Engineer: The target is ribosome-binding factor A, with this sequence: MNEKYYRSIRISEVLKKEISYIFLKKINDPRIIKSMLTVLDIKLSKDLSNANIYIGFMTENNKDICNKTIKIVQNCAGYIRSLLSKKIQLRITPILNFKHDTSFSTGNYISNIINQIKNN

The starting design is a 68-residue minibinder: ESVRQLLLREAEKYKNLSVMEMGFRLFEFAKENVKDDDLFKALDAIDAIEEAKKNGELDKAIEILKQQ

Folding the sequences together gives this model.
């Protein structure tokens, strides 16, 4: 592994913490709050100008509702980016692209079915 | 004490490691010892400390810190 790879990982981890904080404390849209979303992973472009942010939904299994929520979150991307820029002093702030991570929702669904079988 | 001073003091423990290994250990230390609000400052400090090590300036930077 090289130095740029480790630096990218460090930046991604800090971005994940900060974006998670913004969703928890700074976003007041009730459609976003009710979704109980989780930031699962962030993948940065090589030049660090773009970030793909993978979102999971803990309680919602309806794909159409999840996709609508992602669109609402994407409409807030400029605001979220502006909040990030206030904390990033020596770096370009990446453009934020929010994506639904369906593997998280699928895993929760399967686990819920298994638990229902065991309890009955 | 600034985030840079804190991390530079910690870097002395790792000065004989590679730049990459030192950077990893400094980041692990920062996650445990720097407030989340200051983590971007920690990233900037690690970048500066890594650059000092690449340029052969790390020992000088540590000695200047010790004189404070």
């Amino acid at each position: 592994m090289n130095e740029k790879y480790y630096r990218s990982i460090r930046i991604s981890e800090v971005l994940k913490k900060e974006i998670s904080y913004i969703f928890l404390k700074k976003i007041n849209d009730p459609r976003i709050i009710k979704s109980m979303l989780t930031v699962l992973d962030i993948k940065l472009s090589k030049d660090l100008s773009n970030a793909n942010i993978y979102i999971g939904f803990m309680t919602e299994n309806n794909k159409d509702i999840c996709n609508k929520t992602i669109k609402i979150v994407q409409n807030c991307a400029g605001y979220i980016r502006s909040l990030l820029s206030k904390k990033i002093q020596l770096r370009i702030t990446p453009i934020l692209n929010f994506k639904h991570d369906t593997s998280f929702s699928t895993g929760n669904y399967i686990s819920n079915i298994i638990n229902q079988i065991k309890n009955n | 004490e600034s985030v840079r001073q804190l991390l530079l003091r910690e870097a002395e423990k790792y000065k004989n490691l590679s730049v990459m290994e030192m950077g990893f250990r400094l980041f692990e230390f920062a996650k445990e010892n720097v407030k989340d609000d200051d983590l971007f400052k920690a990233l900037d400090a690690i970048d500066a400390i890594e650059e000092a090590k690449k340029n052969g300036e790390l020992d000088k930077a540590i000695e200047i810190l010790k004189q404070q």

Where does it sit?

Analyst: Its second and third helices lie against a mostly helical face of the target. There the target's Ile11, Val14 and Ile88 offer hydrophobic surface, bordered by the basic Arg7, Arg10, Lys17 and Lys87 and the acidic Glu3, Glu13 and Glu18. Every structure and outcome here comes from a prediction model, and none is an experimental measurement. Each trial is compared with the template, meaning the best design so far.

Engineer: The first trial is F40Y. The binder's Phe40, on helix 3, rests against the target's Val14, Leu15, Glu18, Lys87 and Ile88. What does a hydroxyl do?

Analyst: Predicted affinity increases, and this design becomes the template. Tyr40 touches only Lys87 and Ile88, but elsewhere the binder's Asp36 gains a salt bridge with the target's Lys17, and its Ile46 meets the target's Arg10. The benefit may come from a small shift of the whole helix.

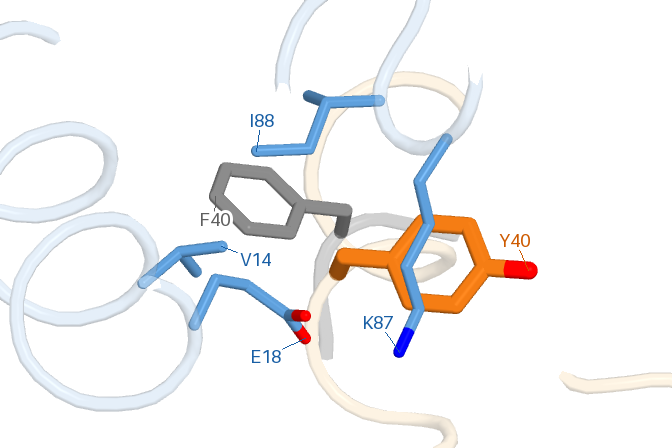
F40Y beside the target's Val14, Glu18, Lys87 and Ile88, with the old side chain in gray, the new one in orange and target residues in blue. These views use one predicted model apiece and draw its polar contacts as dashes; some don't hold up in repeat predictions, and the text doesn't count them.

Engineer: How about D47K/K54M? On helix 3, Asp47 forms salt bridges with the target's Arg7 and Arg10, and Lys54 forms one with its Glu3.

Analyst: The pair is predicted to weaken binding greatly, and no reliable bound structure emerges. Lysine at 47 would face two arginines, while methionine cannot pair with Glu3. Either change could be responsible.

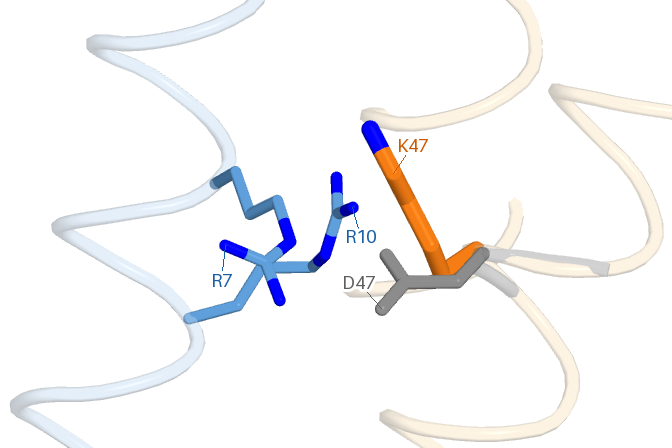
D47K with the target's Arg7 and Arg10.

Engineer: F27Y adds a hydroxyl on helix 2, where Phe27 lies against the target's Arg10, Glu13 and Val14. What happens?

Analyst: Predicted affinity decreases sharply, and the binder's placement becomes uncertain. This ring may be too enclosed to accept a polar group, which would give up water without necessarily finding a hydrogen-bond partner.

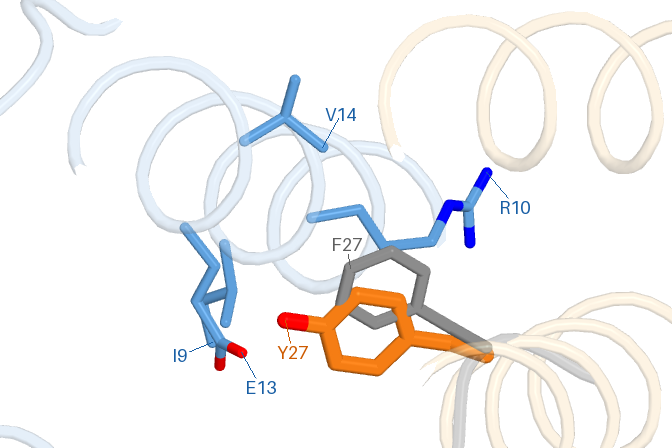
F27Y among the target's Ile9, Arg10, Glu13 and Val14.

Engineer: And Y40K, replacing the ring that contacts the target's Lys87 and Ile88?

Analyst: That is expected to hurt badly, with no trustworthy pose to inspect. Phenylalanine and tyrosine both offer a broad face for packing. Lysine probably loses that packing while bringing a positive charge close to Lys87.

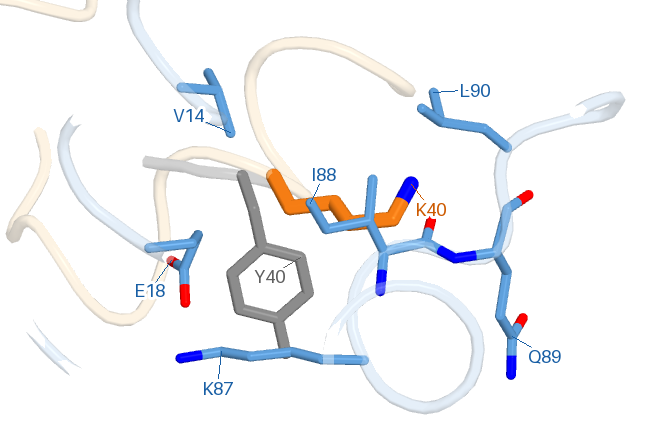
Y40K with the target's Val14, Glu18, Lys87, Ile88, Gln89 and Leu90.

Engineer: The binder's Leu43, on helix 3, nestles against the target's Arg10, Ile11 and Val14. How does L43W fare?

Analyst: It brings a large decrease in predicted affinity, and the model cannot settle on a complex. Tryptophan is hydrophobic, but its rigid double ring probably does not fit the space that leucine fills.

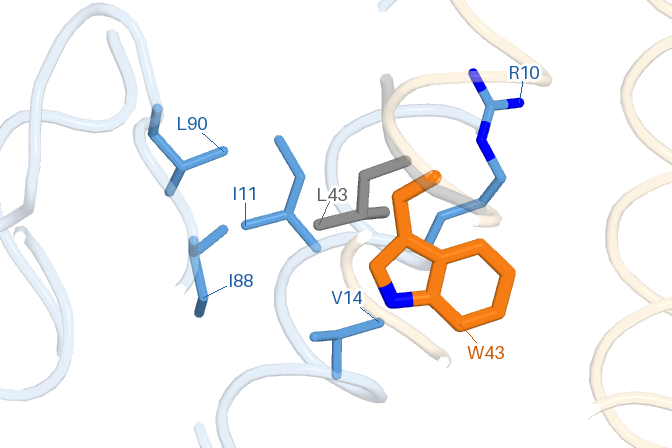
L43W facing the target's Arg10, Ile11, Val14, Ile88 and Leu90.

Engineer: D47N keeps roughly the shape of the aspartate that pairs with the target's Arg7 and Arg10. What is the result?

Analyst: Binding is predicted to weaken severely, leaving the pose in doubt. Asparagine can form hydrogen bonds but has no charge, so the negative charge appears to be what these arginines need. The lysine tried earlier lacks it too.

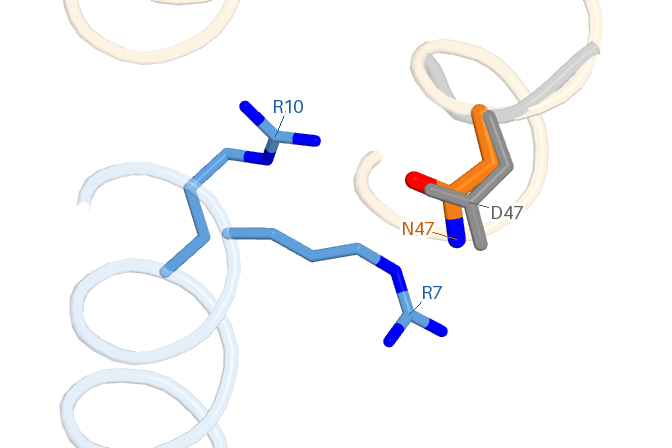
D47N near the target's Arg7 and Arg10.

Engineer: What about L43M, again at the leucine touching the target's Arg10, Ile11 and Val14?

Analyst: Predicted affinity decreases steeply, without a dependable binding mode. Methionine is similar in volume but unbranched and more flexible. Taken with tryptophan, this suggests that leucine's particular shape matters as well as its hydrophobicity.

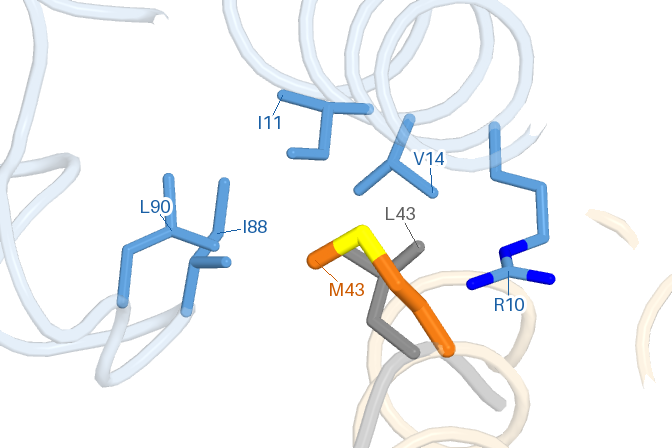
L43M with the target's Arg10, Ile11, Val14, Ile88 and Leu90.

Engineer: D36Y/D37H changes neighbors on helix 3. Asp36 lies against the target's Lys17 in a salt bridge, while Asp37 only grazes its Glu18 and Lys87. How do they do?

Analyst: Together they are expected to hurt a great deal, and the model gives no convincing arrangement. Losing the charge pair with Lys17 is a plausible cause, as is crowding by two rings, but their effects cannot be separated.

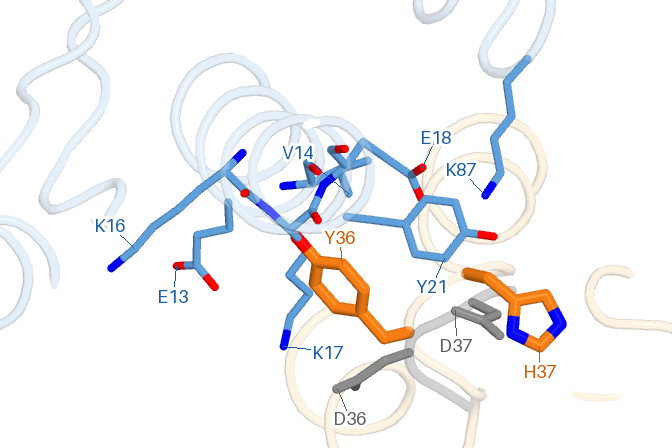
D36Y/D37H alongside the target's Glu13, Val14, Lys16, Lys17, Glu18, Tyr21 and Lys87.

Engineer: On helix 2, Phe24 contacts the target's Tyr6, and Lys31 leans on its Glu13 and forms a salt bridge. What does F24D/K31R give?

Analyst: Predicted affinity decreases. Asp24 still touches Tyr6, and Arg31 keeps the salt bridge to Glu13, though without the packing. Farther away, the binder's Asp47 loses its bridge to the target's Arg10. That loss or the missing ring could contribute, and neither mutation can be blamed alone.

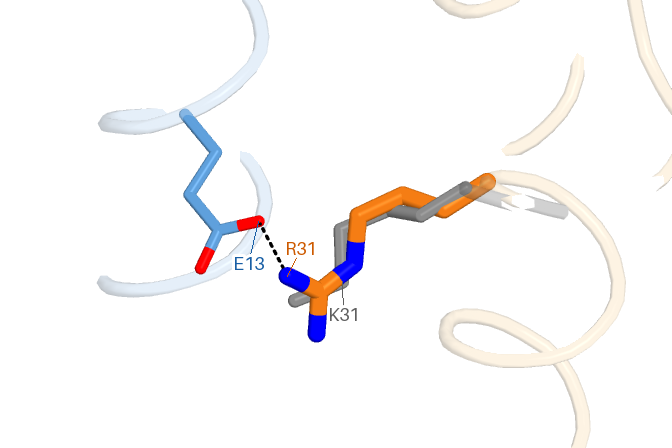
K31R opposite the target's Glu13.

Engineer: G23Y/I46Q involves both helices. Gly23 just brushes the target's Arg10, and Ile46 rests on that same arginine. What follows?

Analyst: The combination is predicted to weaken binding drastically, and the docking is unreliable. Tyrosine may need room that glycine leaves for Arg10, and glutamine may support the arginine's hydrocarbon stem less well than isoleucine. Both explanations remain guesses.

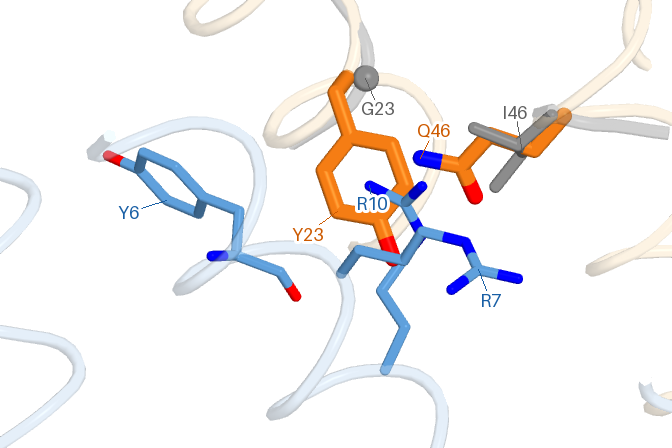
G23Y/I46Q around the target's Tyr6, Arg7 and Arg10.

Engineer: And E50P? The binder's Glu50, in helix 3, forms a salt bridge with the target's Arg10.

Analyst: It is expected to hurt heavily, with no well-defined complex. Proline removes the charge and cannot donate a backbone hydrogen bond, so it may also distort the helix that carries much of the interface.

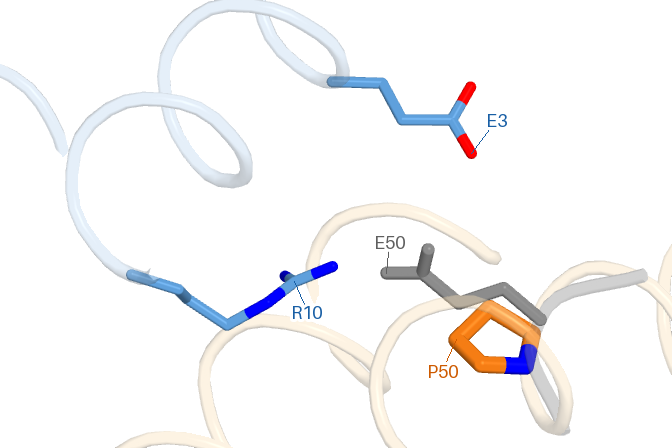
E50P with the target's Glu3 and Arg10.

Engineer: Leu39, also on helix 3, sits against the target's Lys17. What comes of L39M?

Analyst: A large decrease in predicted affinity, and a pose too uncertain to interpret. Leucine's branched shape may brace this part of the interface, but its modest contact does not explain an effect of this size.

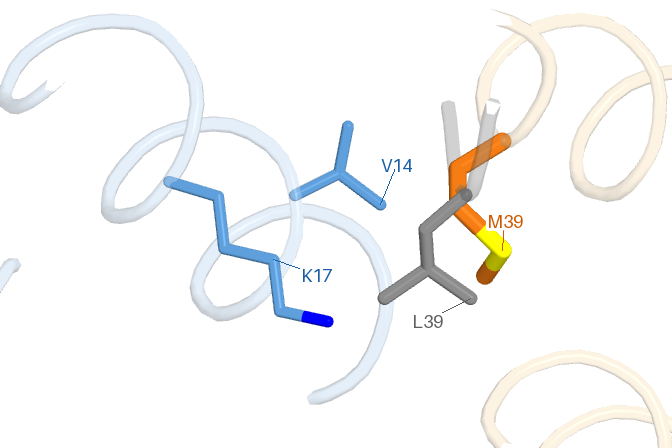
L39M next to the target's Val14 and Lys17.

Engineer: F24Y/L43I alters the ring on the target's Tyr6 and the leucine on its Arg10, Ile11 and Val14. What is the prediction?

Analyst: Binding is predicted to weaken, and the binder's position is again unclear. Isoleucine branches closer to the backbone, so a poorer fit would agree with the other results at 43. Tyr24 could also play a part.

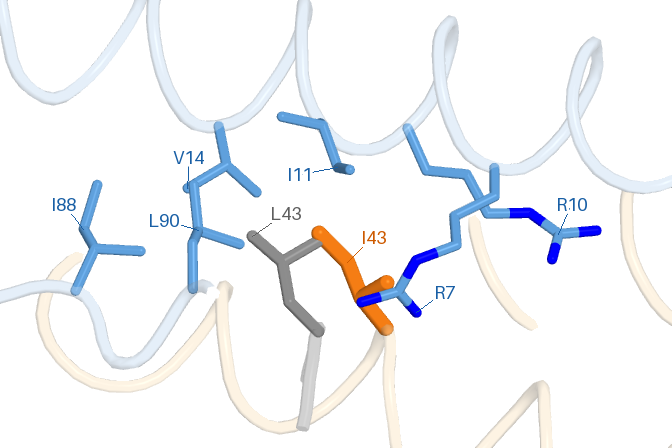
L43I with the target's Arg7, Arg10, Ile11, Val14, Ile88 and Leu90.

Engineer: What about F24W/L43E, at those same positions with the same starting contacts?

Analyst: Predicted affinity decreases greatly, and no credible pose results. Although Arg10 is nearby, glutamate would press a charge against the target's Ile11 and Val14, which is probably costly. The larger ring at 24 has an unknown share in the outcome.

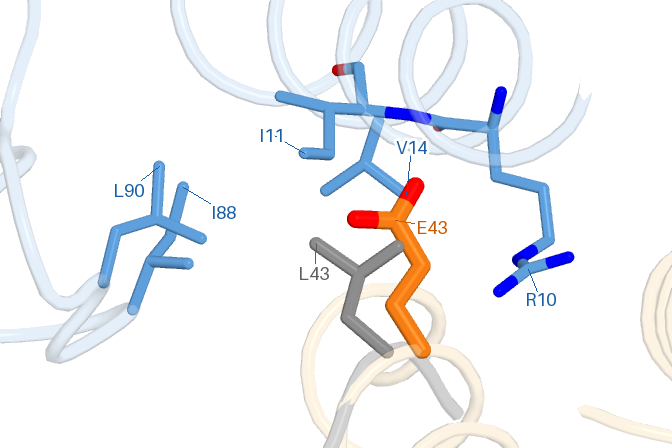
L43E facing the target's Arg10, Ile11, Val14, Ile88 and Leu90.

Engineer: In M20N/D37R, Met20 on helix 2 starts against the target's Asn2, Glu3 and Tyr6, and Asp37 makes only glancing contact with its Glu18 and Lys87. How does that go?

Analyst: It is predicted to strengthen binding greatly and becomes the new template, with Tyr40 retained. Asn20 keeps contact with Glu3 and Tyr6. Arg37 forms a salt bridge with Glu18, hydrogen-bonds to the target's Tyr21 and the backbone of Lys87, and packs against both. That network plausibly outweighs the nearby positive charge of Lys87, although this trial cannot divide the credit between the mutations.

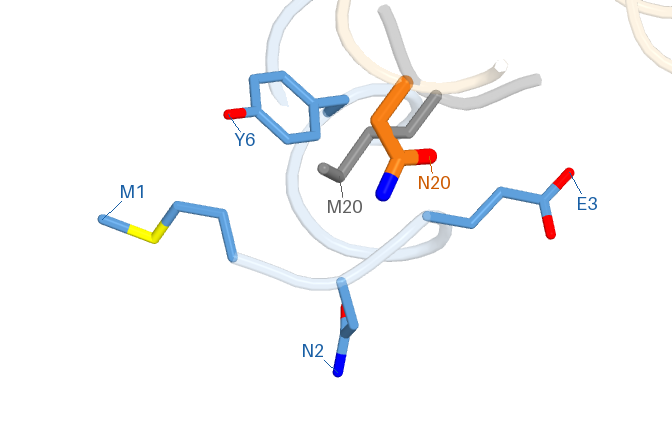
M20N near the target's Met1, Asn2, Glu3 and Tyr6.

Engineer: R37E then reverses the charge of the residue engaging the target's Glu18, Tyr21 and Lys87. What does that do?

Analyst: It is expected to hurt, so the template keeps arginine. Glu37 scarcely reaches Glu18 and Lys87, and the salt bridge and hydrogen bonds are gone. Since Asn20 is unchanged, this supports a contribution from Arg37 itself, probably through its reach, charge and hydrogen-bond donors. Whether Asn20 helps remains open.

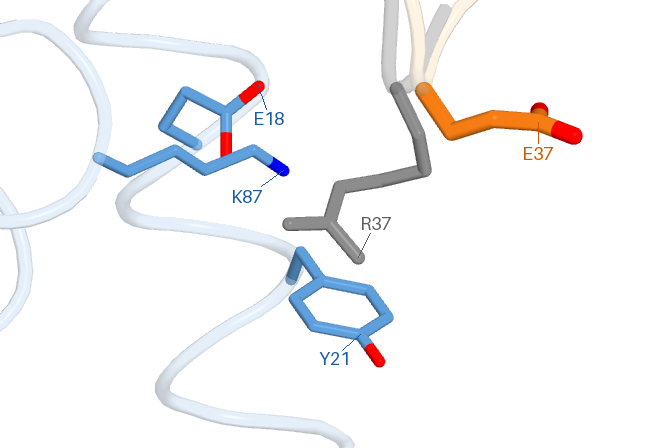
R37E with the target's Glu18, Tyr21 and Lys87.

Engineer: Which design comes out best overall?

Analyst: The one carrying M20N/D37R/F40Y, with a confidently modelled interface and much higher predicted affinity than the start. Its sequence is: ESVRQLLLREAEKYKNLSVNEMGFRLFEFAKENVKDRDLYKALDAIDAIEEAKKNGELDKAIEILKQQ

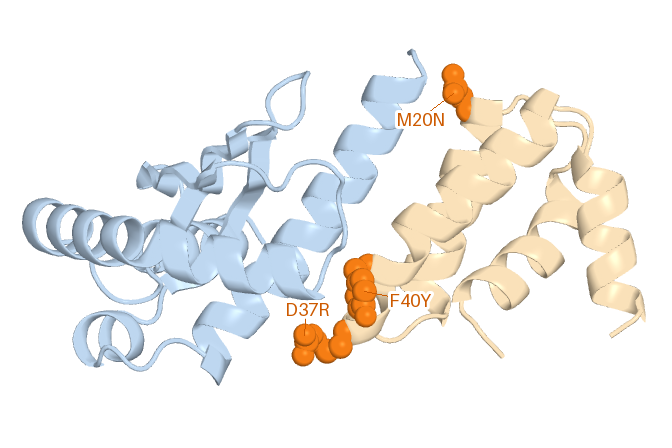
The whole final complex, with the target in pale blue, the binder in pale orange and the side chains that differ from the start as orange spheres.

Engineer: So what does this target want from a binder?

Analyst: The predictions favor a closely fitted hydrophobic center: the binder's Phe27 and Leu43 over the target's Val14 and Arg10, Leu39 beside its Lys17, and Tyr40 against its Lys87 and Ile88. Around that center they favor matched charges, most clearly an acid at binder position 47 for Arg7 and Arg10, and an arginine at 37 reaching Glu18, Tyr21 and the Lys87 backbone. The best design also pairs its Glu50 with Arg10, Asp36 with Lys17, Lys31 with Glu13 and Lys54 with Glu3, though no trial isolates the value of those charges.

On the binder, the predictions argue against a hydroxyl at 27, lysine at 40, loss of the charge at 47 and proline at 50. They also disfavor reshaping the leucines at 39 and 43, where even methionine is expected to hurt badly.